Student: The target is a transcription factor zinc-finger domain-containing protein from Steroidobacteraceae: MKCPVCKTPELRPTMIEELLPAMGCEQCKGSLVGLLYYRHWAEHHKPPSDASGPASVAELPADSTSALRCPKCERIMTKYRLSGTVANRLDVCSICDEAWLDGGEWQLLEQLQLSDKLPAVFTDAWQRKIRTESSERMRQEILRRDIGAEDAGKVETIRTWLSGHPAKSMILTYLYRD

The starting design is a 69-residue minibinder: MSEFEELFEENREEFEELVDILEAQGYGPEAILAYLQNHFDIPDEYLDELEPEVEAYMRRRRRRRRRRR

Here is the predicted structure of the unmutated complex.
Amino acid sequence: MKCPVCKTPELRPTMIEELLPAMGCEQCKGSLVGLLYYRHWAEHHKPPSDASGPASVAELPADSTSALRCPKCERIMTKYRLSGTVANRLDVCSICDEAWLDGGEWQLLEQLQLSDKLPAVFTDAWQRKIRTESSERMRQEILRRDIGAEDAGKVETIRTWLSGHPAKSMILTYLYRD
Amino acid sequence: MSEFEELFEENREEFEELVDILEAQGYGPEAILAYLQNHFDIPDEYLDELEPEVEAYMRRRRRRRRRRR
């Protein structure tokens, strides 16, 4: 099996946390993890300690934006975001049930407290939640930039007040006319 | 022009390349849309804009394969 990022190096057997088998690239430090082995590992281990040490490896550049091919079957792998607070993604081959982690991303998973929750991350519901949170954060940031933090805060207060309000549409219509 | 239209036009070549590869690998339209949404971080609110663009490209692609100049 060849590294999907570096192309030429052969992947070599390795262990994550001394107990999770993986295939690693010595050049980029990425790892291919069998999700069957991962699920067995997750069932028999408590969540990692909440060590919140510096994420020096998680400070690596965002992983490749290009499509990566599965080292086993050559099909393009699907990218899944980990959270709305980081840009990092994991690549998954659903045919081979393998996940590719760029170097340092296992440690990032531990810091995000996701190392035992990958099956949830790989769901449409999780991805929709992340996208919704990211879009709302971006809209709030643009608003703060455009009208200032104080006025943006007033807008958010009004949004909370109107959430679920039976007269929301009428109220907004009256506000727009002025 | 919508925010999605700008994203799509800026990345049109990559969108089309990914569609070609995924279709050749036997993925159906629904799976292709899900892949593209995850790859480009497209919000759910733009799926109604993404789906027609992908379908139109797939139709144009099939017509070009079957026709000669």

How does it sit?

Tutor: On the binder's first helix, I21 and Q25 meet the target loop carrying R75 and I76. From the second, Y35 rests on target I76 and T78, while Q37 and N38 reach R131. On the third, D44 and E45 form salt bridges with target R131 and R139. Structures and outcomes alike are computed, with nothing measured in a lab.

Student: Where does H39K stand against this parent?

Tutor: Behind it, by prediction. H39, on the second helix, lies against target K79, and its backbone hydrogen-bonds to R89. The variant has no reliable pose, perhaps because lysine brings positive charge to an already positive patch.

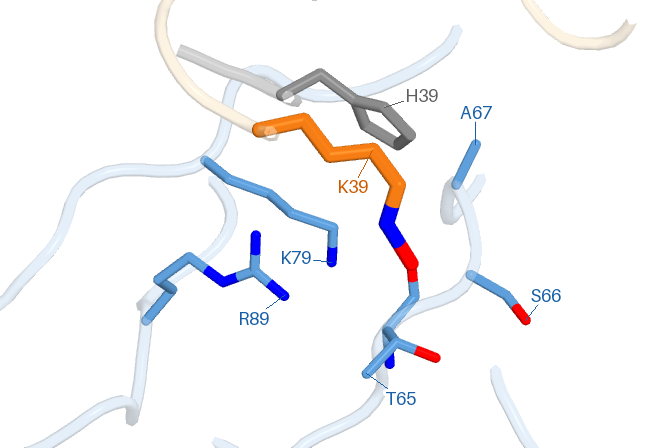
H39K near target K79 and R89, with the old side chain gray, the new one orange and target residues blue. In every panel, a dashed line is a polar contact in that particular model; the text follows the consensus of the predictions, so the two can differ.

Student: Does I42Y make a better or a worse binder?

Tutor: Neither; predicted binding stays comparable. Both side chains at this loop position only graze target R131. Binder N38 gains a backbone hydrogen bond to R89, but the parent stays.

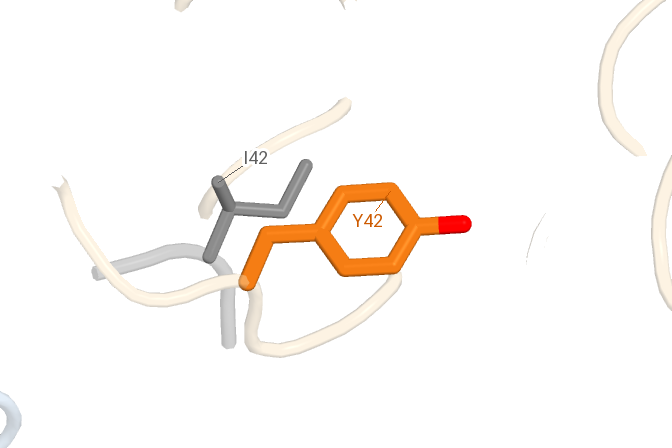
I42Y, with no target residue close enough to draw.

Student: Hypothetically, would Q37W/N38E weaken or strengthen binding?

Tutor: Weaken it, the prediction says. In the parent, Q37 leans on target R131 and N38 hydrogen-bonds to it. The variant cannot be placed with confidence, and either swap could be responsible.

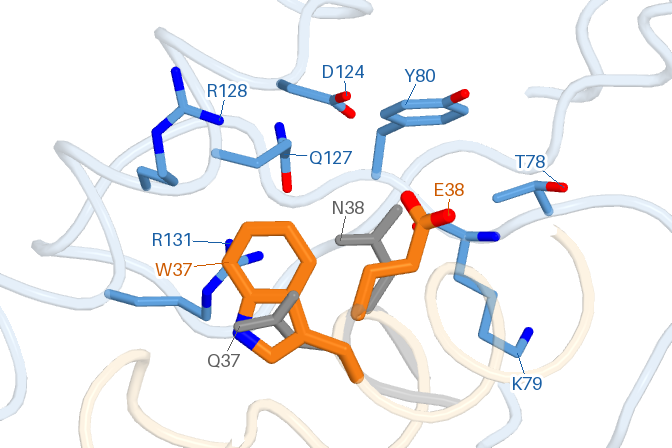
Q37W/N38E laid onto the parent's pose, near target Q127 and R131.

Student: Is complex formation favored by Q25F?

Tutor: It is predicted to be disfavored. Q25 lies along target R75, bonding to it through its own backbone, and also hydrogen-bonds to the backbone of I76. Phenylalanine's ring cannot make that last bond, which may explain why the pose becomes uncertain.

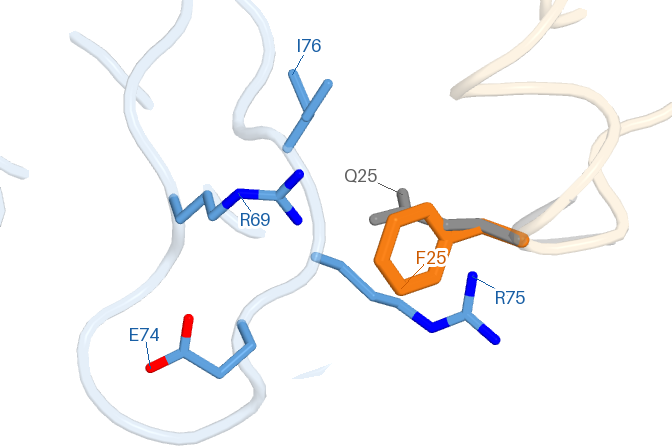
Q25F laid onto the parent's pose, near target R75 and I76.

Student: Is the D44Q variant predicted to be the better binder?

Tutor: No, predicted worse. D44 sits against target R128 and pairs its charge with R131. Neutral glutamine cannot form that salt bridge, and no dependable pose emerges.

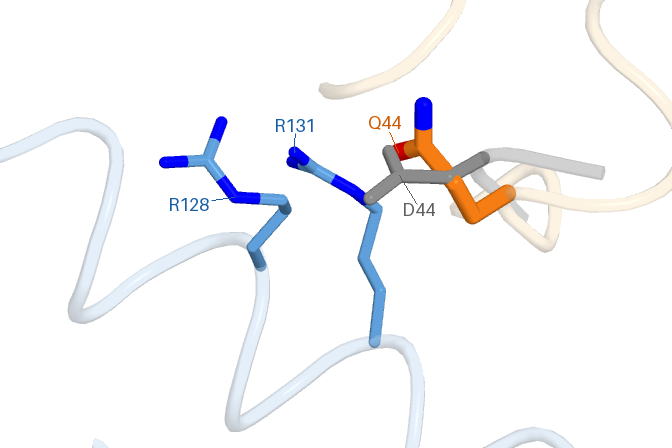
D44Q beside target R128 and R131.

Student: How does L18M compare with the parent?

Tutor: It falls behind in the prediction. L18, on the first helix, only brushes target A67 and I76, yet methionine leaves the placement uncertain. Such light contacts don't explain the result.

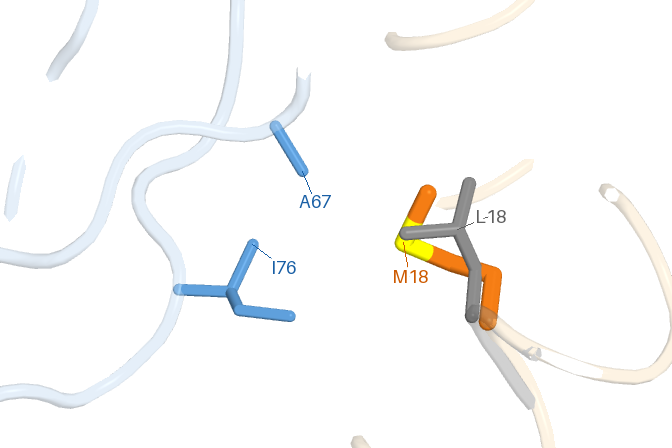
L18M near target A67 and I76.

Student: Does N38Q give a better or a worse binder?

Tutor: A better one, as modelled. Glutamine keeps the hydrogen bond to target R131, adds others to Q127 and the backbone of K79, and bonds to R89 through its own backbone. Its extra carbon probably lets the amide span the target's strand and helix. This becomes the parent.

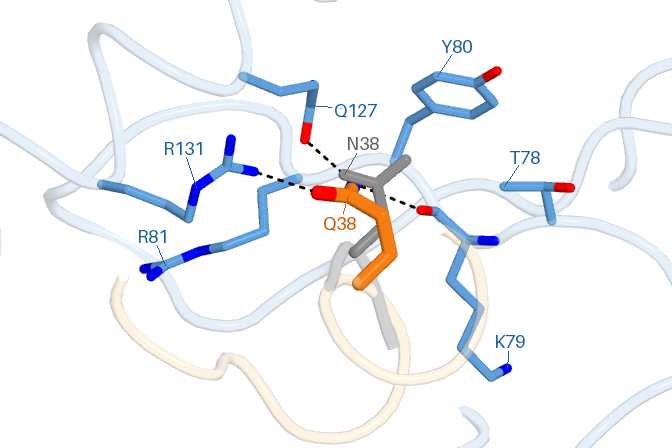
N38Q among target K79, Q127 and R131.

Student: Would Y35Q/Q38Y make binding worse or better?

Tutor: Better, by prediction. Y35 rests on target I76 and T78, whereas Q35 touches and hydrogen-bonds to T78. Y38 gives up glutamine's bonds to K79, Q127 and R131, but packs against T78, Y80 and Q127 and hydrogen-bonds to D124, a setting that seems suited to a ring with a polar tip. Binder L18 and Y27 gain contacts with I76, while D41 loses a salt bridge to R89. Both swaps carry forward and share the credit.

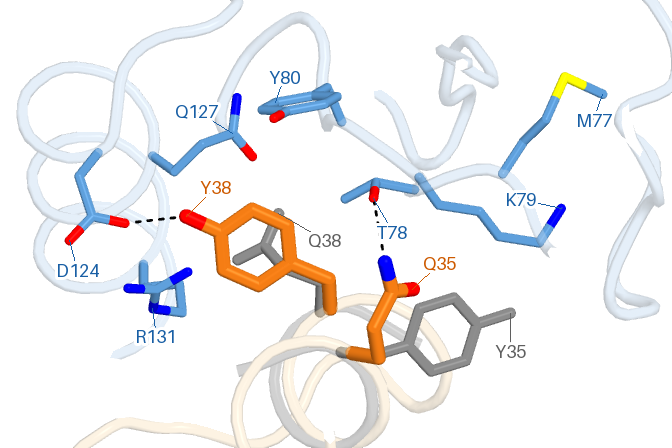
Y35Q/Q38Y near target T78, Y80, D124 and Q127.

Student: Does I21Y/Y38Q favor or disfavor the complex?

Tutor: It is predicted to disfavor it strongly, leaving no trustworthy pose. The variant removes the ring at 38 and enlarges I21, which sits on target I76. Glutamine served at 38 earlier, so crowding at 21 is plausible, but that was before Y35Q.

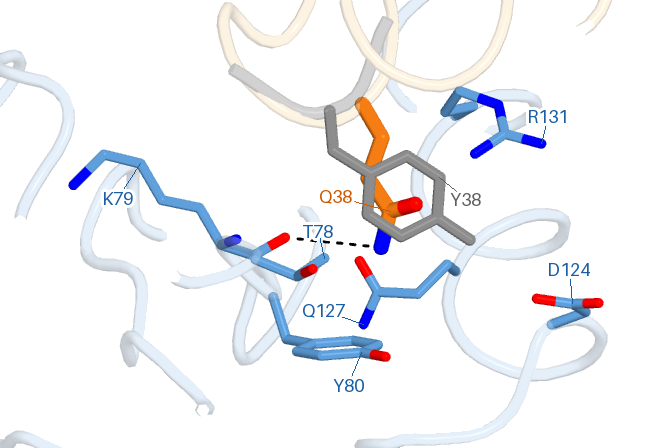
Y38Q, one swap of the pair, near target Y80, D124 and Q127.

Student: Is I21L/Y38N predicted to bind better?

Tutor: No, predicted worse. L21 merely skims target R69 and I76, and binder L18 loses its hold on I76. N38 touches T78 and hydrogen-bonds to R131, but misses Y80, Q127 and D124. Both patches appear looser, so neither swap alone can be blamed.

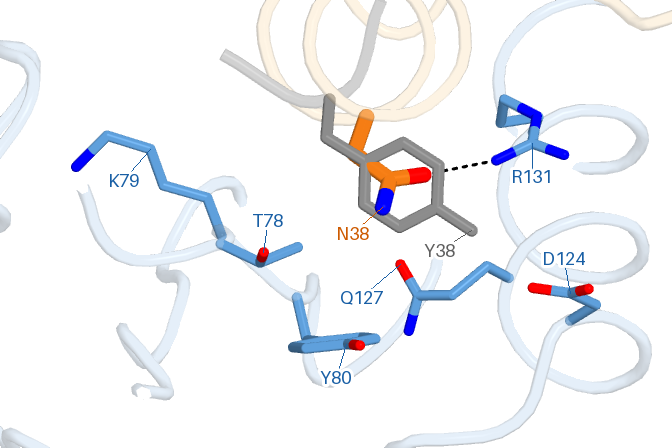
Y38N, one swap of the pair, near target T78, Y80 and R131.

Student: Where does D44N stand?

Tutor: Far behind the parent in predicted binding, with an unreliable pose. Asparagine is nearly aspartate's shape but uncharged. Together with D44Q, this suggests that target R131 needs a negative partner here.

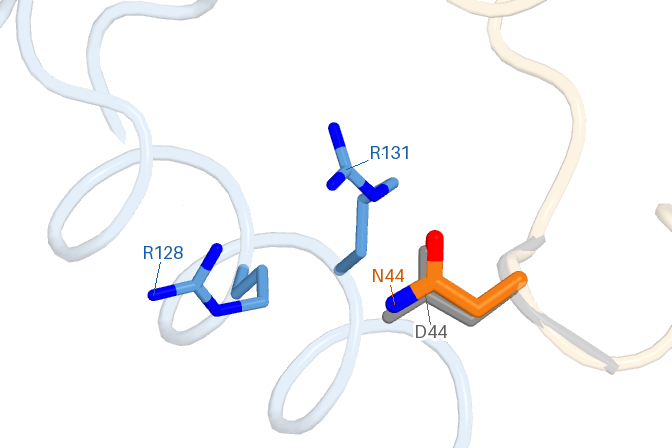
D44N laid onto the parent's pose, near target R128 and R131.

Student: Does L47E make a better or a worse binder?

Tutor: A much worse one, as computed, and the pose is uncertain. L47, on the third helix, has no lasting target contact, so the interface offers no explanation. A charge there might disturb the binder's own packing.

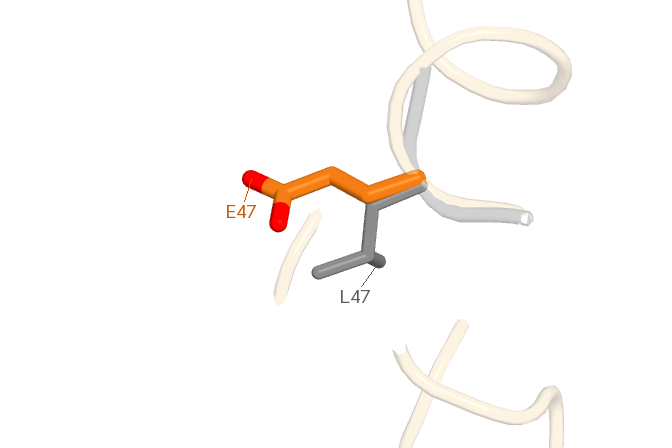
L47E laid onto the parent's pose, with no target residue close enough to draw.

Student: Would A34K weaken or strengthen binding?

Tutor: It is expected to strengthen it. A34, on the second helix, makes no consistent target contact, while lysine reaches D124 and forms a salt bridge. Positive charge likely helps here because it meets an acidic spot on a largely basic surface. This is the new parent.

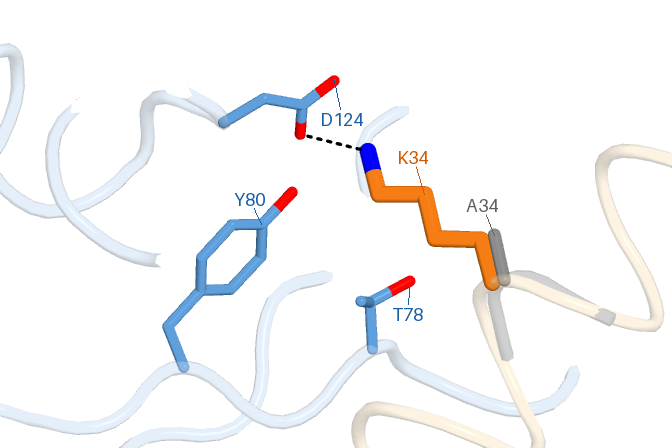
A34K near target T78, Y80 and D124.

Student: Is complex formation favored by L22R/Q37E?

Tutor: It is heavily disfavored in the prediction, although E37 adds a salt bridge to its contact with target R131. L22, on the first helix, packs against I76, whereas R22 hydrogen-bonds to its backbone. Binder L18 and Y27 also lose their I76 contacts. Disrupting that hydrophobic cluster may outweigh the gains, though the swaps are not separated.

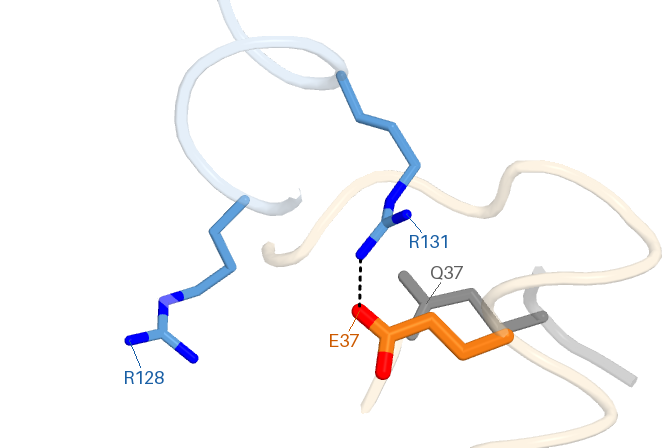
Q37E, one swap of the pair, beside target R128 and R131.

Student: Is Q25Y/D41E predicted to be the better binder?

Tutor: No, predicted far worse, with no convincing pose. In the parent, Q25 hydrogen-bonds to the backbones of target E74 and I76, and loop residue D41 pairs with R81. Glutamate keeps the charge, so the ring at 25 is the likelier cause, echoing Q25F.

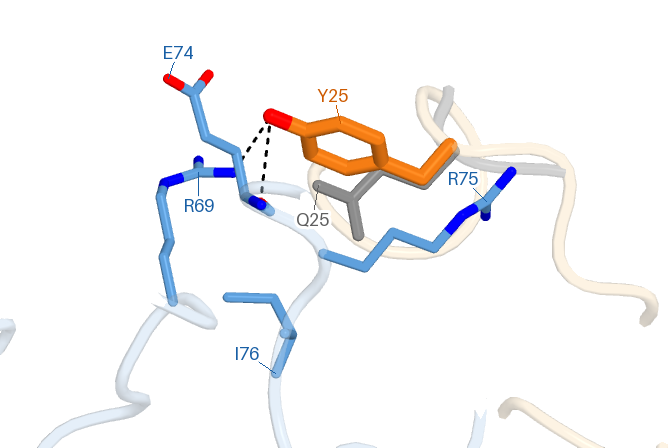
Q25Y, one swap of the pair, near target E74, R75 and I76.

Student: Where does D41E/P43F stand against the parent?

Tutor: Ahead, by prediction. The longer E41 forms salt bridges with both target R81 and R89, where aspartate reaches only R81. In the same loop, P43 hardly meets S135, while F43 lies across S134, S135 and M138. Binder E45 gains a hydrogen bond to S135, and Y38 loses contact with K79. Either swap may drive the gain, and both are kept.

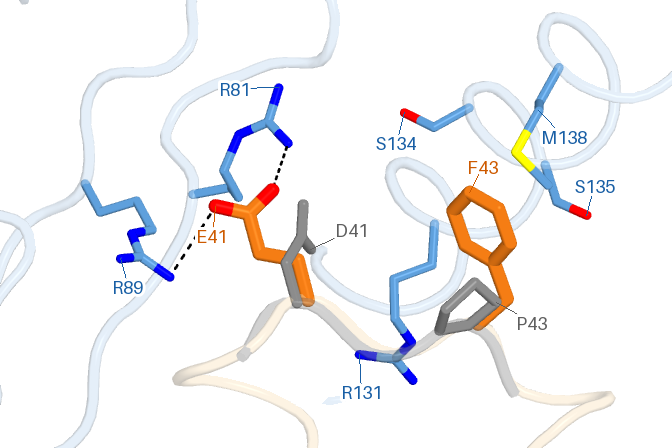
D41E/P43F near target R81, R89, S135 and M138.

Student: Which design comes out best overall?

Tutor: That one, with A34K/Y35Q/N38Y/D41E/P43F relative to the start. It has a confidently modelled interface and is predicted to bind far better than the starting design.

Its sequence is: MSEFEELFEENREEFEELVDILEAQGYGPEAILKQLQYHFEIFDEYLDELEPEVEAYMRRRRRRRRRRR

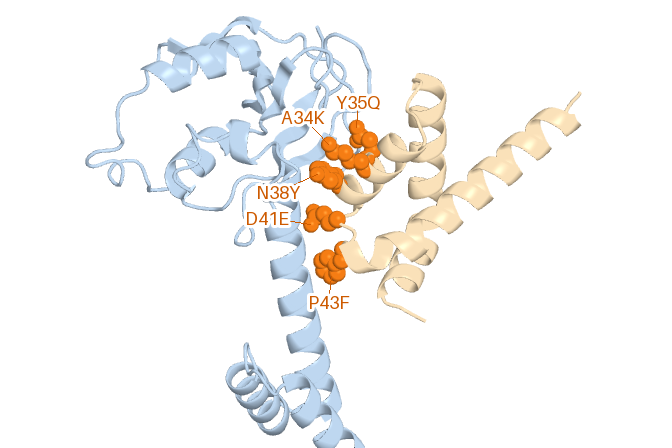
The final complex, with the target pale blue, the binder pale orange and side chains that differ from the start as orange spheres.

Student: What does this target want from a binder?

Tutor: The predictions favor hydrophobic L18, I21 and L22 around target I76, with Q25's amide bonding to that loop's backbone. In the middle, they favor Q35 on target T78, tyrosine at 38 against Y80 and Q127, lysine at 34 facing D124, and histidine kept at 39. Acids at 41, 44 and 45 meet the target's arginines, and phenylalanine at 43 covers M138, though the swaps at 35, 38, 41 and 43 earn their place only in pairs.

They argue against rings at 25, neutral amides at 44, lysine at 39, methionine at 18 and glutamate at 47, and less certainly against changing I21 or L22.